Q: The target is uroporphyrin-III C-methyltransferase: MIQVKRIYDSVTEDDGYRVLIDRLWPRGFSKEDAKVDLWMKEIAPSTELRKWFHHDPDKWMEFQQRYKDELVNKKELIDQLLKLEKEKKVITLLFSAKDREKNQAMVLIEVLRDKV

The starting antibody Fv is: VH: QVQLVQSGAEVKKPGASVKVSCKASGYTFTDNDIHWVRQAPGQGLEWMGYIDPDDGFTNYHQNFKDRVTMTRDTSISTAYMELSRLRSDDTAVYYCARTERDDEENRPLDPWGQGTTVTVSS VL: DIVMSQSPSSLSASVGDRVTITCKSSQSLSVDPDDDNFLAWYQQKPGKSPKLLIYWASKRASGVPDRFSGSGSGTDFTLTISSLQPEDFATYYCQQFFEGYTFGQGTKLEIK

Co-folded model of the target and the binder:
Amino acid sequence: MIQVKRIYDSVTEDDGYRVLIDRLWPRGFSKEDAKVDLWMKEIAPSTELRKWFHHDPDKWMEFQQRYKDELVNKKELIDQLLKLEKEKKVITLLFSAKDREKNQAMVLIEVLRDKV
Amino acid sequence: QVQLVQSGAEVKKPGASVKVSCKASGYTFTDNDIHWVRQAPGQGLEWMGYIDPDDGFTNYHQNFKDRVTMTRDTSISTAYMELSRLRSDDTAVYYCARTERDDEENRPLDPWGQGTTVTVSS
Amino acid sequence: DIVMSQSPSSLSASVGDRVTITCKSSQSLSVDPDDDNFLAWYQQKPGKSPKLLIYWASKRASGVPDRFSGSGSGTDFTLTISSLQPEDFATYYCQQFFEGYTFGQGTKLEIK
Repeated sequence: MIQVKRIYDSVTEDDGYRVLIDRLWPRGFSKEDAKVDLWMKEIAPSTELRKWFHHDPDKWMEFQQRYKDELVNKKELIDQLLKLEKEKKVITLLFSAKDREKNQAMVLIEVLRDKV
Repeated sequence: QVQLVQSGAEVKKPGASVKVSCKASGYTFTDNDIHWVRQAPGQGLEWMGYIDPDDGFTNYHQNFKDRVTMTRDTSISTAYMELSRLRSDDTAVYYCARTERDDEENRPLDPWGQGTTVTVSS
Repeated sequence: DIVMSQSPSSLSASVGDRVTITCKSSQSLSVDPDDDNFLAWYQQKPGKSPKLLIYWASKRASGVPDRFSGSGSGTDFTLTISSLQPEDFATYYCQQFFEGYTFGQGTKLEIK
């Protein structure tokens, strides 16, 4: 099972293996407090794409396509996430953005589910 | 001009609690985080934690997690820090400070409140 | 926590001197070598609250005089005051904001 969760939401046992997919560390957290099992910053959108998007809803459709294009070159990381799902049974993709619907985690989970 | 104005000095006995206020002006209160930092006499700065005034999310440093509570009242643009079970070594100046919120990047502390002196005397 | 170590703990200098203060972090404060370094410098005058001087290792905060500059990357950072003024008597703190928030122990600058 692959699910998404905002990192600022409460940690629960249902989260399983917690994977942070932001390029930058979440504001105000120590590593001890965040309960992140894996920080996979390399799978996050490029710095250029992240700064261009800056969570602008008007850019969402183009962001989705540009991030999917970047993910074409990240097959090893995608394969690693799929392997972790098999091993851990549940993985949770963590993101920091306040917009729960229009963020990189929603694009990545779509890509992962198409390969399952 | 962004300003943070704190409540006045407090004198407390060991075992009591103190609640310090931090009133924000010059920006939309719910758009930025409020941090709390203390400084014991002659000592350095110690980060205590922060609150996101928009949803009330808090994160506390491990040293304070069981004694500190950070809250806010968005109707008066005010953040609060309450420290319970006070000891003499909690005597310090307590500062609030703002960070501009960015969903992706941490930000520095700017500006700071004027500080609130809390004296815990046995 | 990321540990921040400042050097020296105190120093004395004359008006007009060039002063350097160093700060070392226990881990890198950037994701990649080309990315921003999440380090700030604060000035605290006696009896006053801290004031932001520098962030992202080298960017001056608004209203900060040109004589203040920051440099460094990764784990090693420097604050430089190019021509010391009488009003620069203060304690200076570095602070990481990469993972949580931690401060160096401070550097007390006395002007003589």

A: All structures and outcomes here are computed predictions, not measurements, and real binding may differ.

Q: With each chain numbered sequentially, what do VH D52A and VL V31L do?

A: Together they are predicted to be strongly deleterious. VH D52 forms salt bridges with target R27 and K98, while VL V31 rests against target R23 and K41. The altered antibody cannot be placed reliably, so its contacts are unknown. Losing the acid is a plausible cause, but the leucine may contribute.

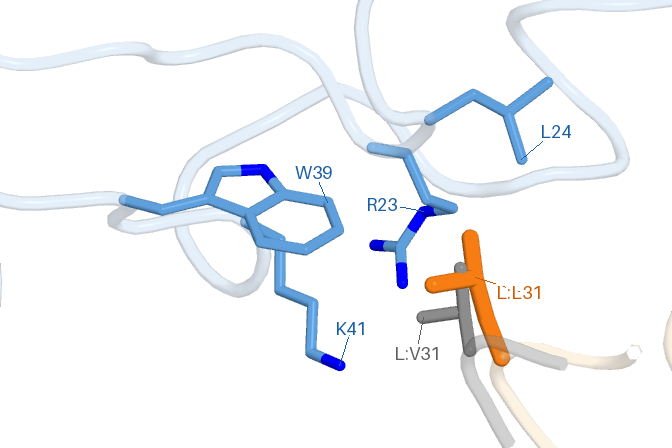
VL V31L near target R23, L24, W39 and K41, with the old side chain gray, the new one orange and target residues blue. Dashes in these pictures mark polar contacts in a single prediction; the text counts only contacts that most of the models share.

Q: Back on the starting design, what about VH E104D with VL D35E?

A: This design is predicted to bind more tightly and becomes the current lead. The shorter VH D104 loses the salt bridge to target R50, but still contacts it and keeps a hydrogen bond to target H55. The longer VL E35 trades a salt bridge with target R23 for a hydrogen bond to target T47. These contacts do not readily explain the gain.

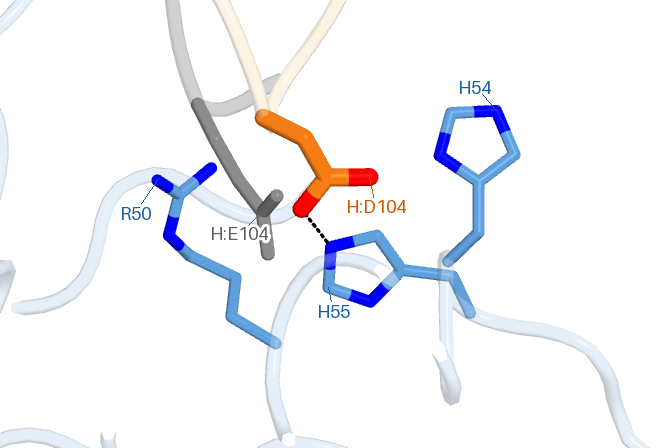
VH E104D beside target R50, H54 and H55.

Q: How do VH Y50I and VL E35V fare?

A: They are predicted to be neutral and are not kept. Isoleucine still touches target G28 but loses tyrosine's hydrogen bond to the target R27 backbone. Valine cannot hydrogen-bond to target T47, though VL D32 takes over that role, which may help compensate.

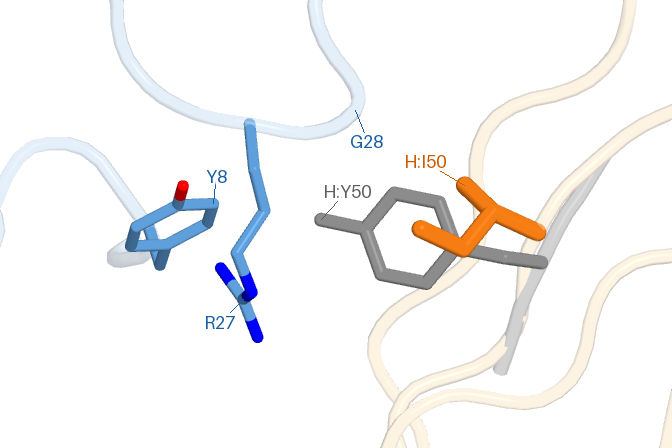
VH Y50I near target Y8, R27 and G28.

Q: And VH D104G with VL F98D?

A: Binding is predicted to be much weaker, with no dependable bound arrangement. Glycine removes the side chain that meets target R50 and H55, and aspartate puts a charge where phenylalanine grazes target W25. Either could be responsible.

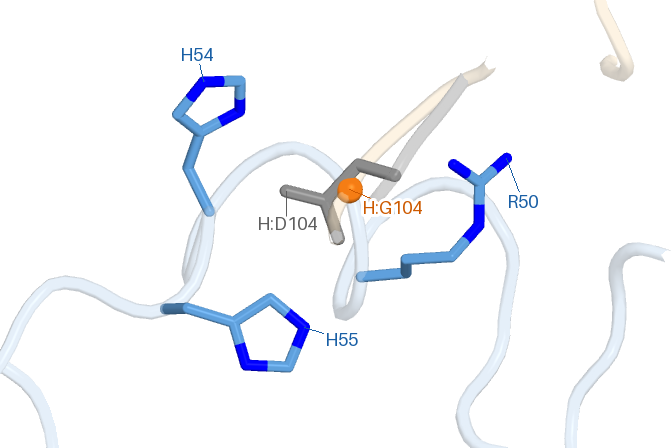
VH D104G with target R50, H54 and H55.

Q: What happens with VH D103V and VL E99D?

A: The pair is predicted to be highly deleterious, and its placement is too uncertain to read contacts. In the current lead, VH D103 hydrogen-bonds to the target K98 backbone, which valine's side chain cannot do. VL E99 lies against target W25 and pairs with target K31, and aspartate may be too short for that.

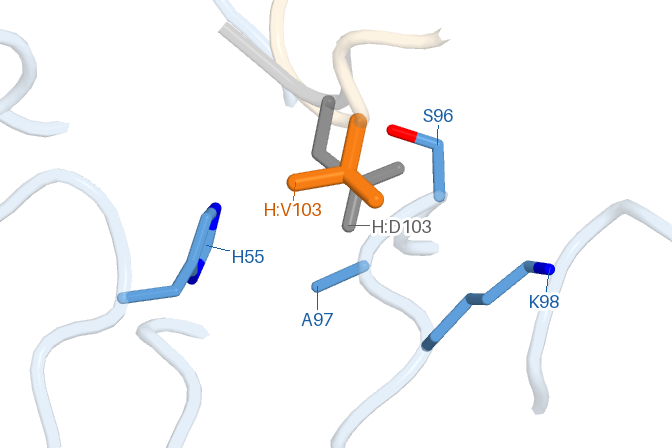
VH D103V near target H55, S96, A97 and K98.

Q: What about VH N106S with VL F38L?

A: The predicted effect is neutral, so the current lead stays. VH N106 only brushes target R27, and serine only brushes target L24. VL L38 loses the ring's contact with target L24, perhaps offset by VL V31 meeting target W39 and VL E35 pairing with target R50.

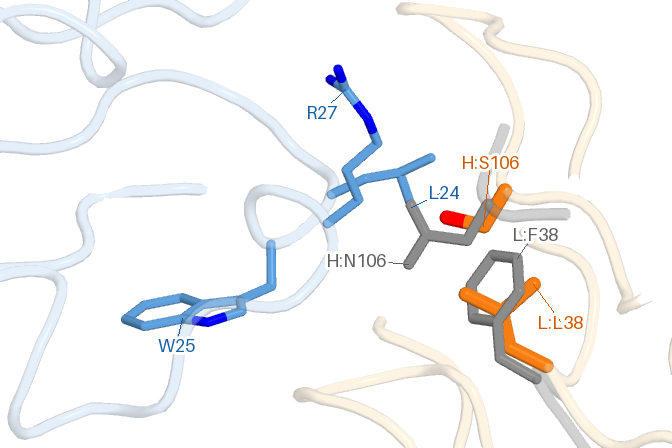
VH N106S and VL F38L around target L24, W25 and R27.

Q: How does VH N59F with VH D103G compare?

A: It is predicted to bind more weakly. Phenylalanine lies against target Y8, G28 and F29, but gives up asparagine's hydrogen bond to the target G28 backbone. Glycine loses the bond to the target K98 backbone. Added nonpolar contact apparently does not repay those losses, though neither substitution is isolated.

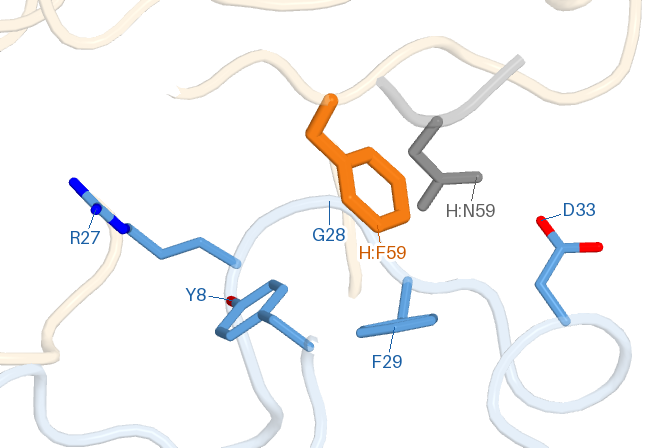
VH N59F among target Y8, R27, G28, F29 and D33.

Q: What does VH D54R do alone?

A: It is predicted to be deleterious. A salt bridge with target K98 becomes a close approach of positive charges, and VH D52 also loses its bridge to that lysine. This suggests the site favors an acid.

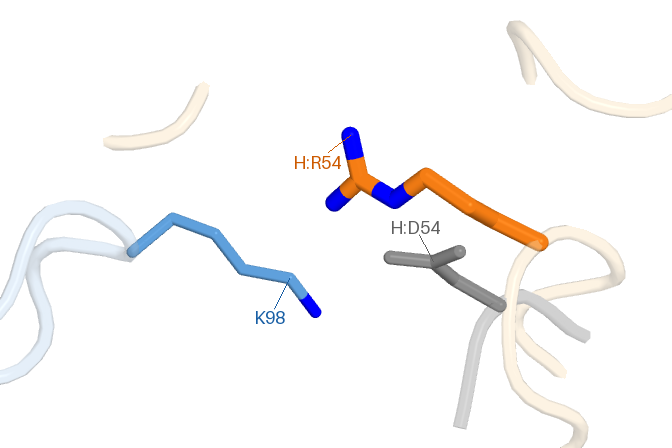
VH D54R beside target K98.

Q: And VH Y50F with VL E99M?

A: This pair is predicted to be strongly beneficial, and both substitutions enter the current lead. Phenylalanine stays against target G28 and loses the hydroxyl's bond to the target R27 backbone, which VH N106 now engages. Methionine gives up the salt bridge to target K31 but lies along both it and target W25. A flexible nonpolar chain plausibly suits the tryptophan ring and lysine's hydrocarbon stem, although the credit cannot be divided.

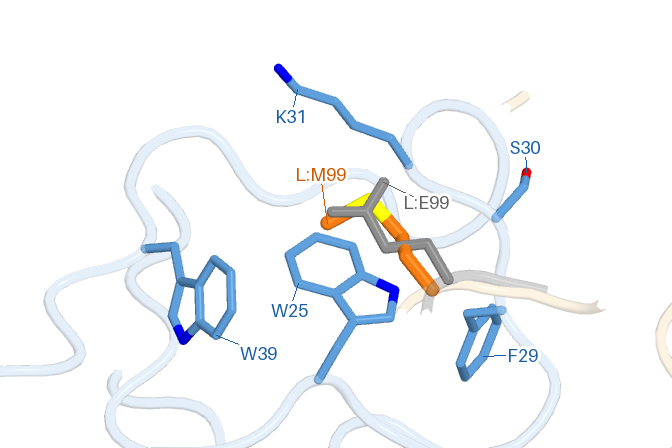
VL E99M near target W25, F29, K31 and W39.

Q: Does VH D55E change anything?

A: It is predicted to be neutral and is left out. Aspartate scarcely reaches target R6, whereas glutamate forms salt bridges with target R6 and K98. The cost of desolvating and ordering the longer chain may cancel their benefit.

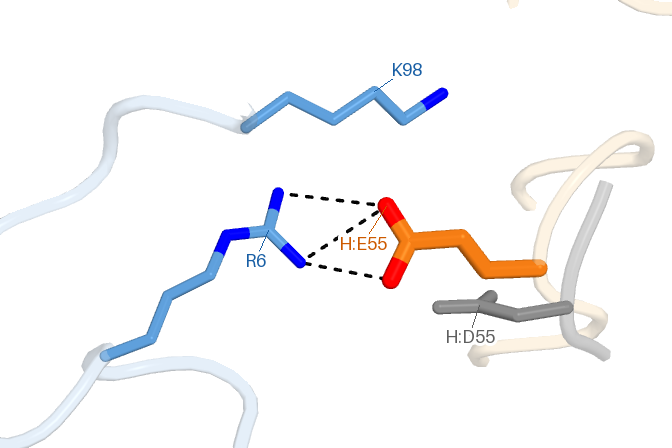
VH D55E with target R6 and K98.

Q: What about VH R101A?

A: This too is predicted to be neutral and is not retained. Alanine removes a positive charge near target R27 and K98, but also most of the contact with that arginine, and VH N106 loses its backbone partner. Relief and loss may balance.

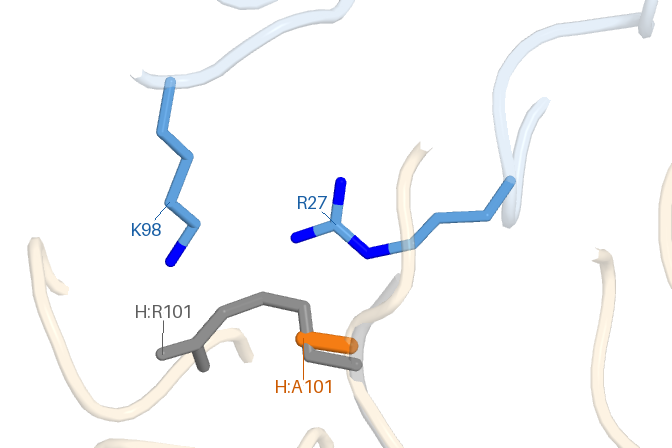
VH R101A near target R27 and K98.

Q: How do VH F57R and VH D103F fare?

A: The design is predicted to bind far more weakly. VH F57 sits against target Y8 and F29; arginine keeps only the former and brings positive charge near target R6 and R27. VH F103 leaves target A97 and the K98 backbone for target R50, K51 and H54. Both repulsion and the lost anchor could matter.

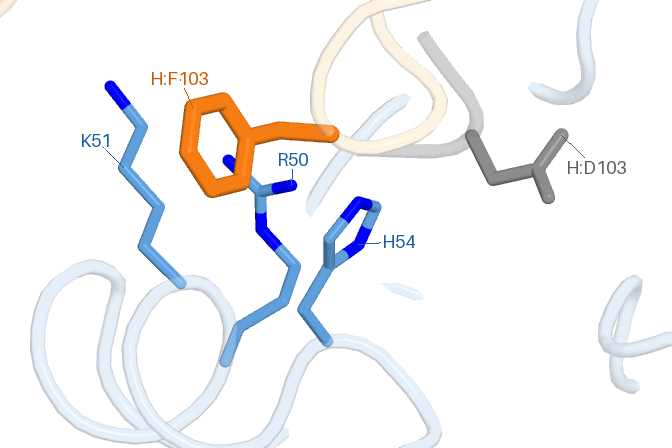
VH D103F near target R50, K51 and H54, with the old binder overlaid on the new pose.

Q: What does VH N106K do?

A: It is predicted to be beneficial and joins the current lead. Asparagine hydrogen-bonds to the target R27 backbone, while lysine lies along target L24 and bonds to the target W25 backbone. Its long stem and polar tip seem to suit that surface. Elsewhere, VH E105 gains a salt bridge to target K51, and VL Y101 a hydrogen bond to the target G28 backbone.

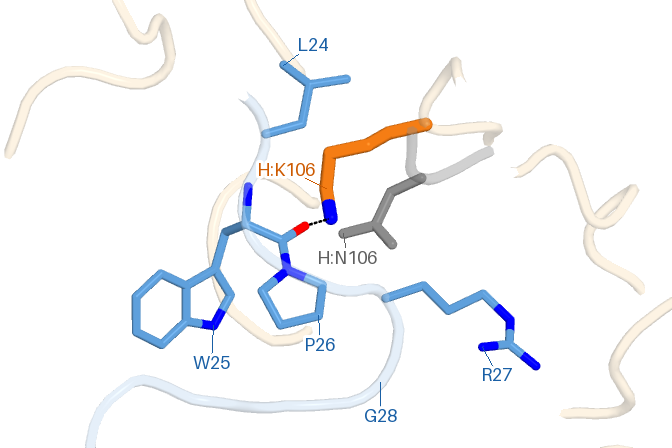
VH N106K alongside target L24, W25, P26, R27 and G28.

Q: And VH D104T with VL F98M?

A: The prediction is neutral, leaving the current lead unchanged. Threonine keeps hydrogen bonds with target R50 and H54, loses that with target H55 and adds contact with target K51. Methionine only skims target W39, where phenylalanine rests against it. A small polar residue seems tolerable at VH 104.

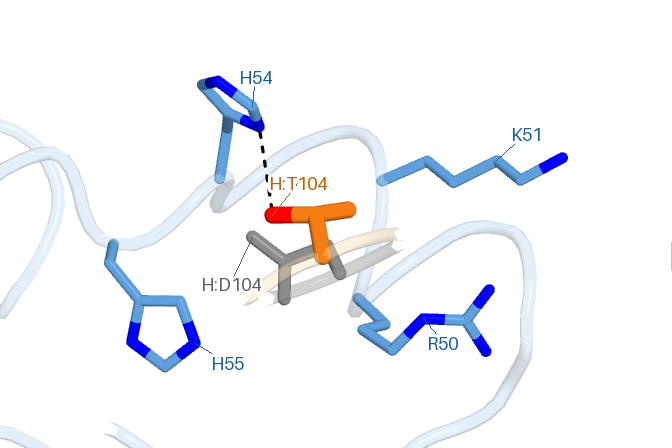
VH D104T among target R50, K51, H54 and H55.

Q: What about VH E105R with VL F38V?

A: Together they are predicted to be deleterious. Arginine forfeits the salt bridge with target K51, valine loses the contact with target L24, and VH D103 lets go of the target K98 backbone. The neutral design containing VL F38L also loses target L24, which points tentatively to the charge reversal.

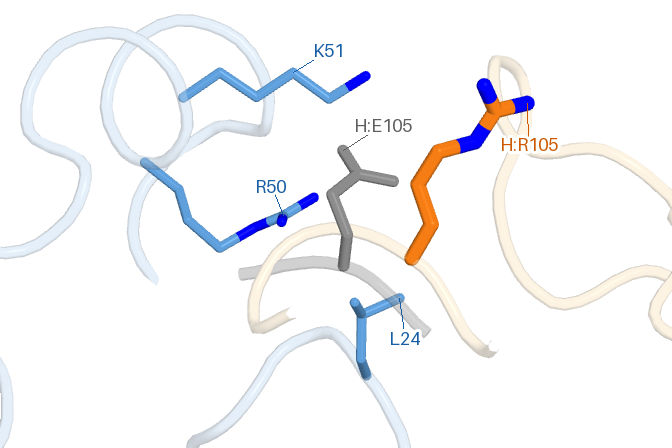
VH E105R near target L24, R50 and K51.

Q: Which design comes out best overall?

A: It carries VH Y50F, E104D and N106K with VL D35E and E99M, and is predicted to bind much more tightly than the start, with a confidently modelled interface.

Its sequence is: VH: QVQLVQSGAEVKKPGASVKVSCKASGYTFTDNDIHWVRQAPGQGLEWMGFIDPDDGFTNYHQNFKDRVTMTRDTSISTAYMELSRLRSDDTAVYYCARTERDDDEKRPLDPWGQGTTVTVSS VL: DIVMSQSPSSLSASVGDRVTITCKSSQSLSVDPDEDNFLAWYQQKPGKSPKLLIYWASKRASGVPDRFSGSGSGTDFTLTISSLQPEDFATYYCQQFFMGYTFGQGTKLEIK

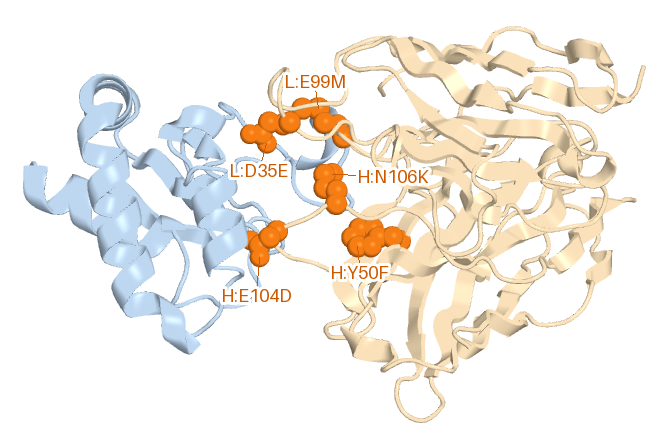
The final complex, with the target pale blue, the binder pale orange and side chains that differ from the start as orange spheres.

Q: What does this target want from a binder?

A: The predictions favor acids facing its basic residues: VH D33, D52 and D54 at target R27 and K98, VH E105 at target K51, and VL D32 and E35 at target R23. They favor aspartate at VH 103, bonded to the target K98 backbone, and a short polar side chain at VH 104 near target H54 and H55.

Nonpolar side chains suit the rest: VH F50 and F57 around target Y8, G28 and F29, and VL F98 and M99 around target W25 and W39. Lysine at VH 106, reaching target L24 and W25, is the only gain traced to a single substitution; preferences drawn from pairs or contacts alone are less certain.

The predictions disfavor adding arginine beside the target's basic residues, and designs that strip the polar group from VH 52, 103 or 104. Extra salt bridges alone do not ensure tighter predicted binding.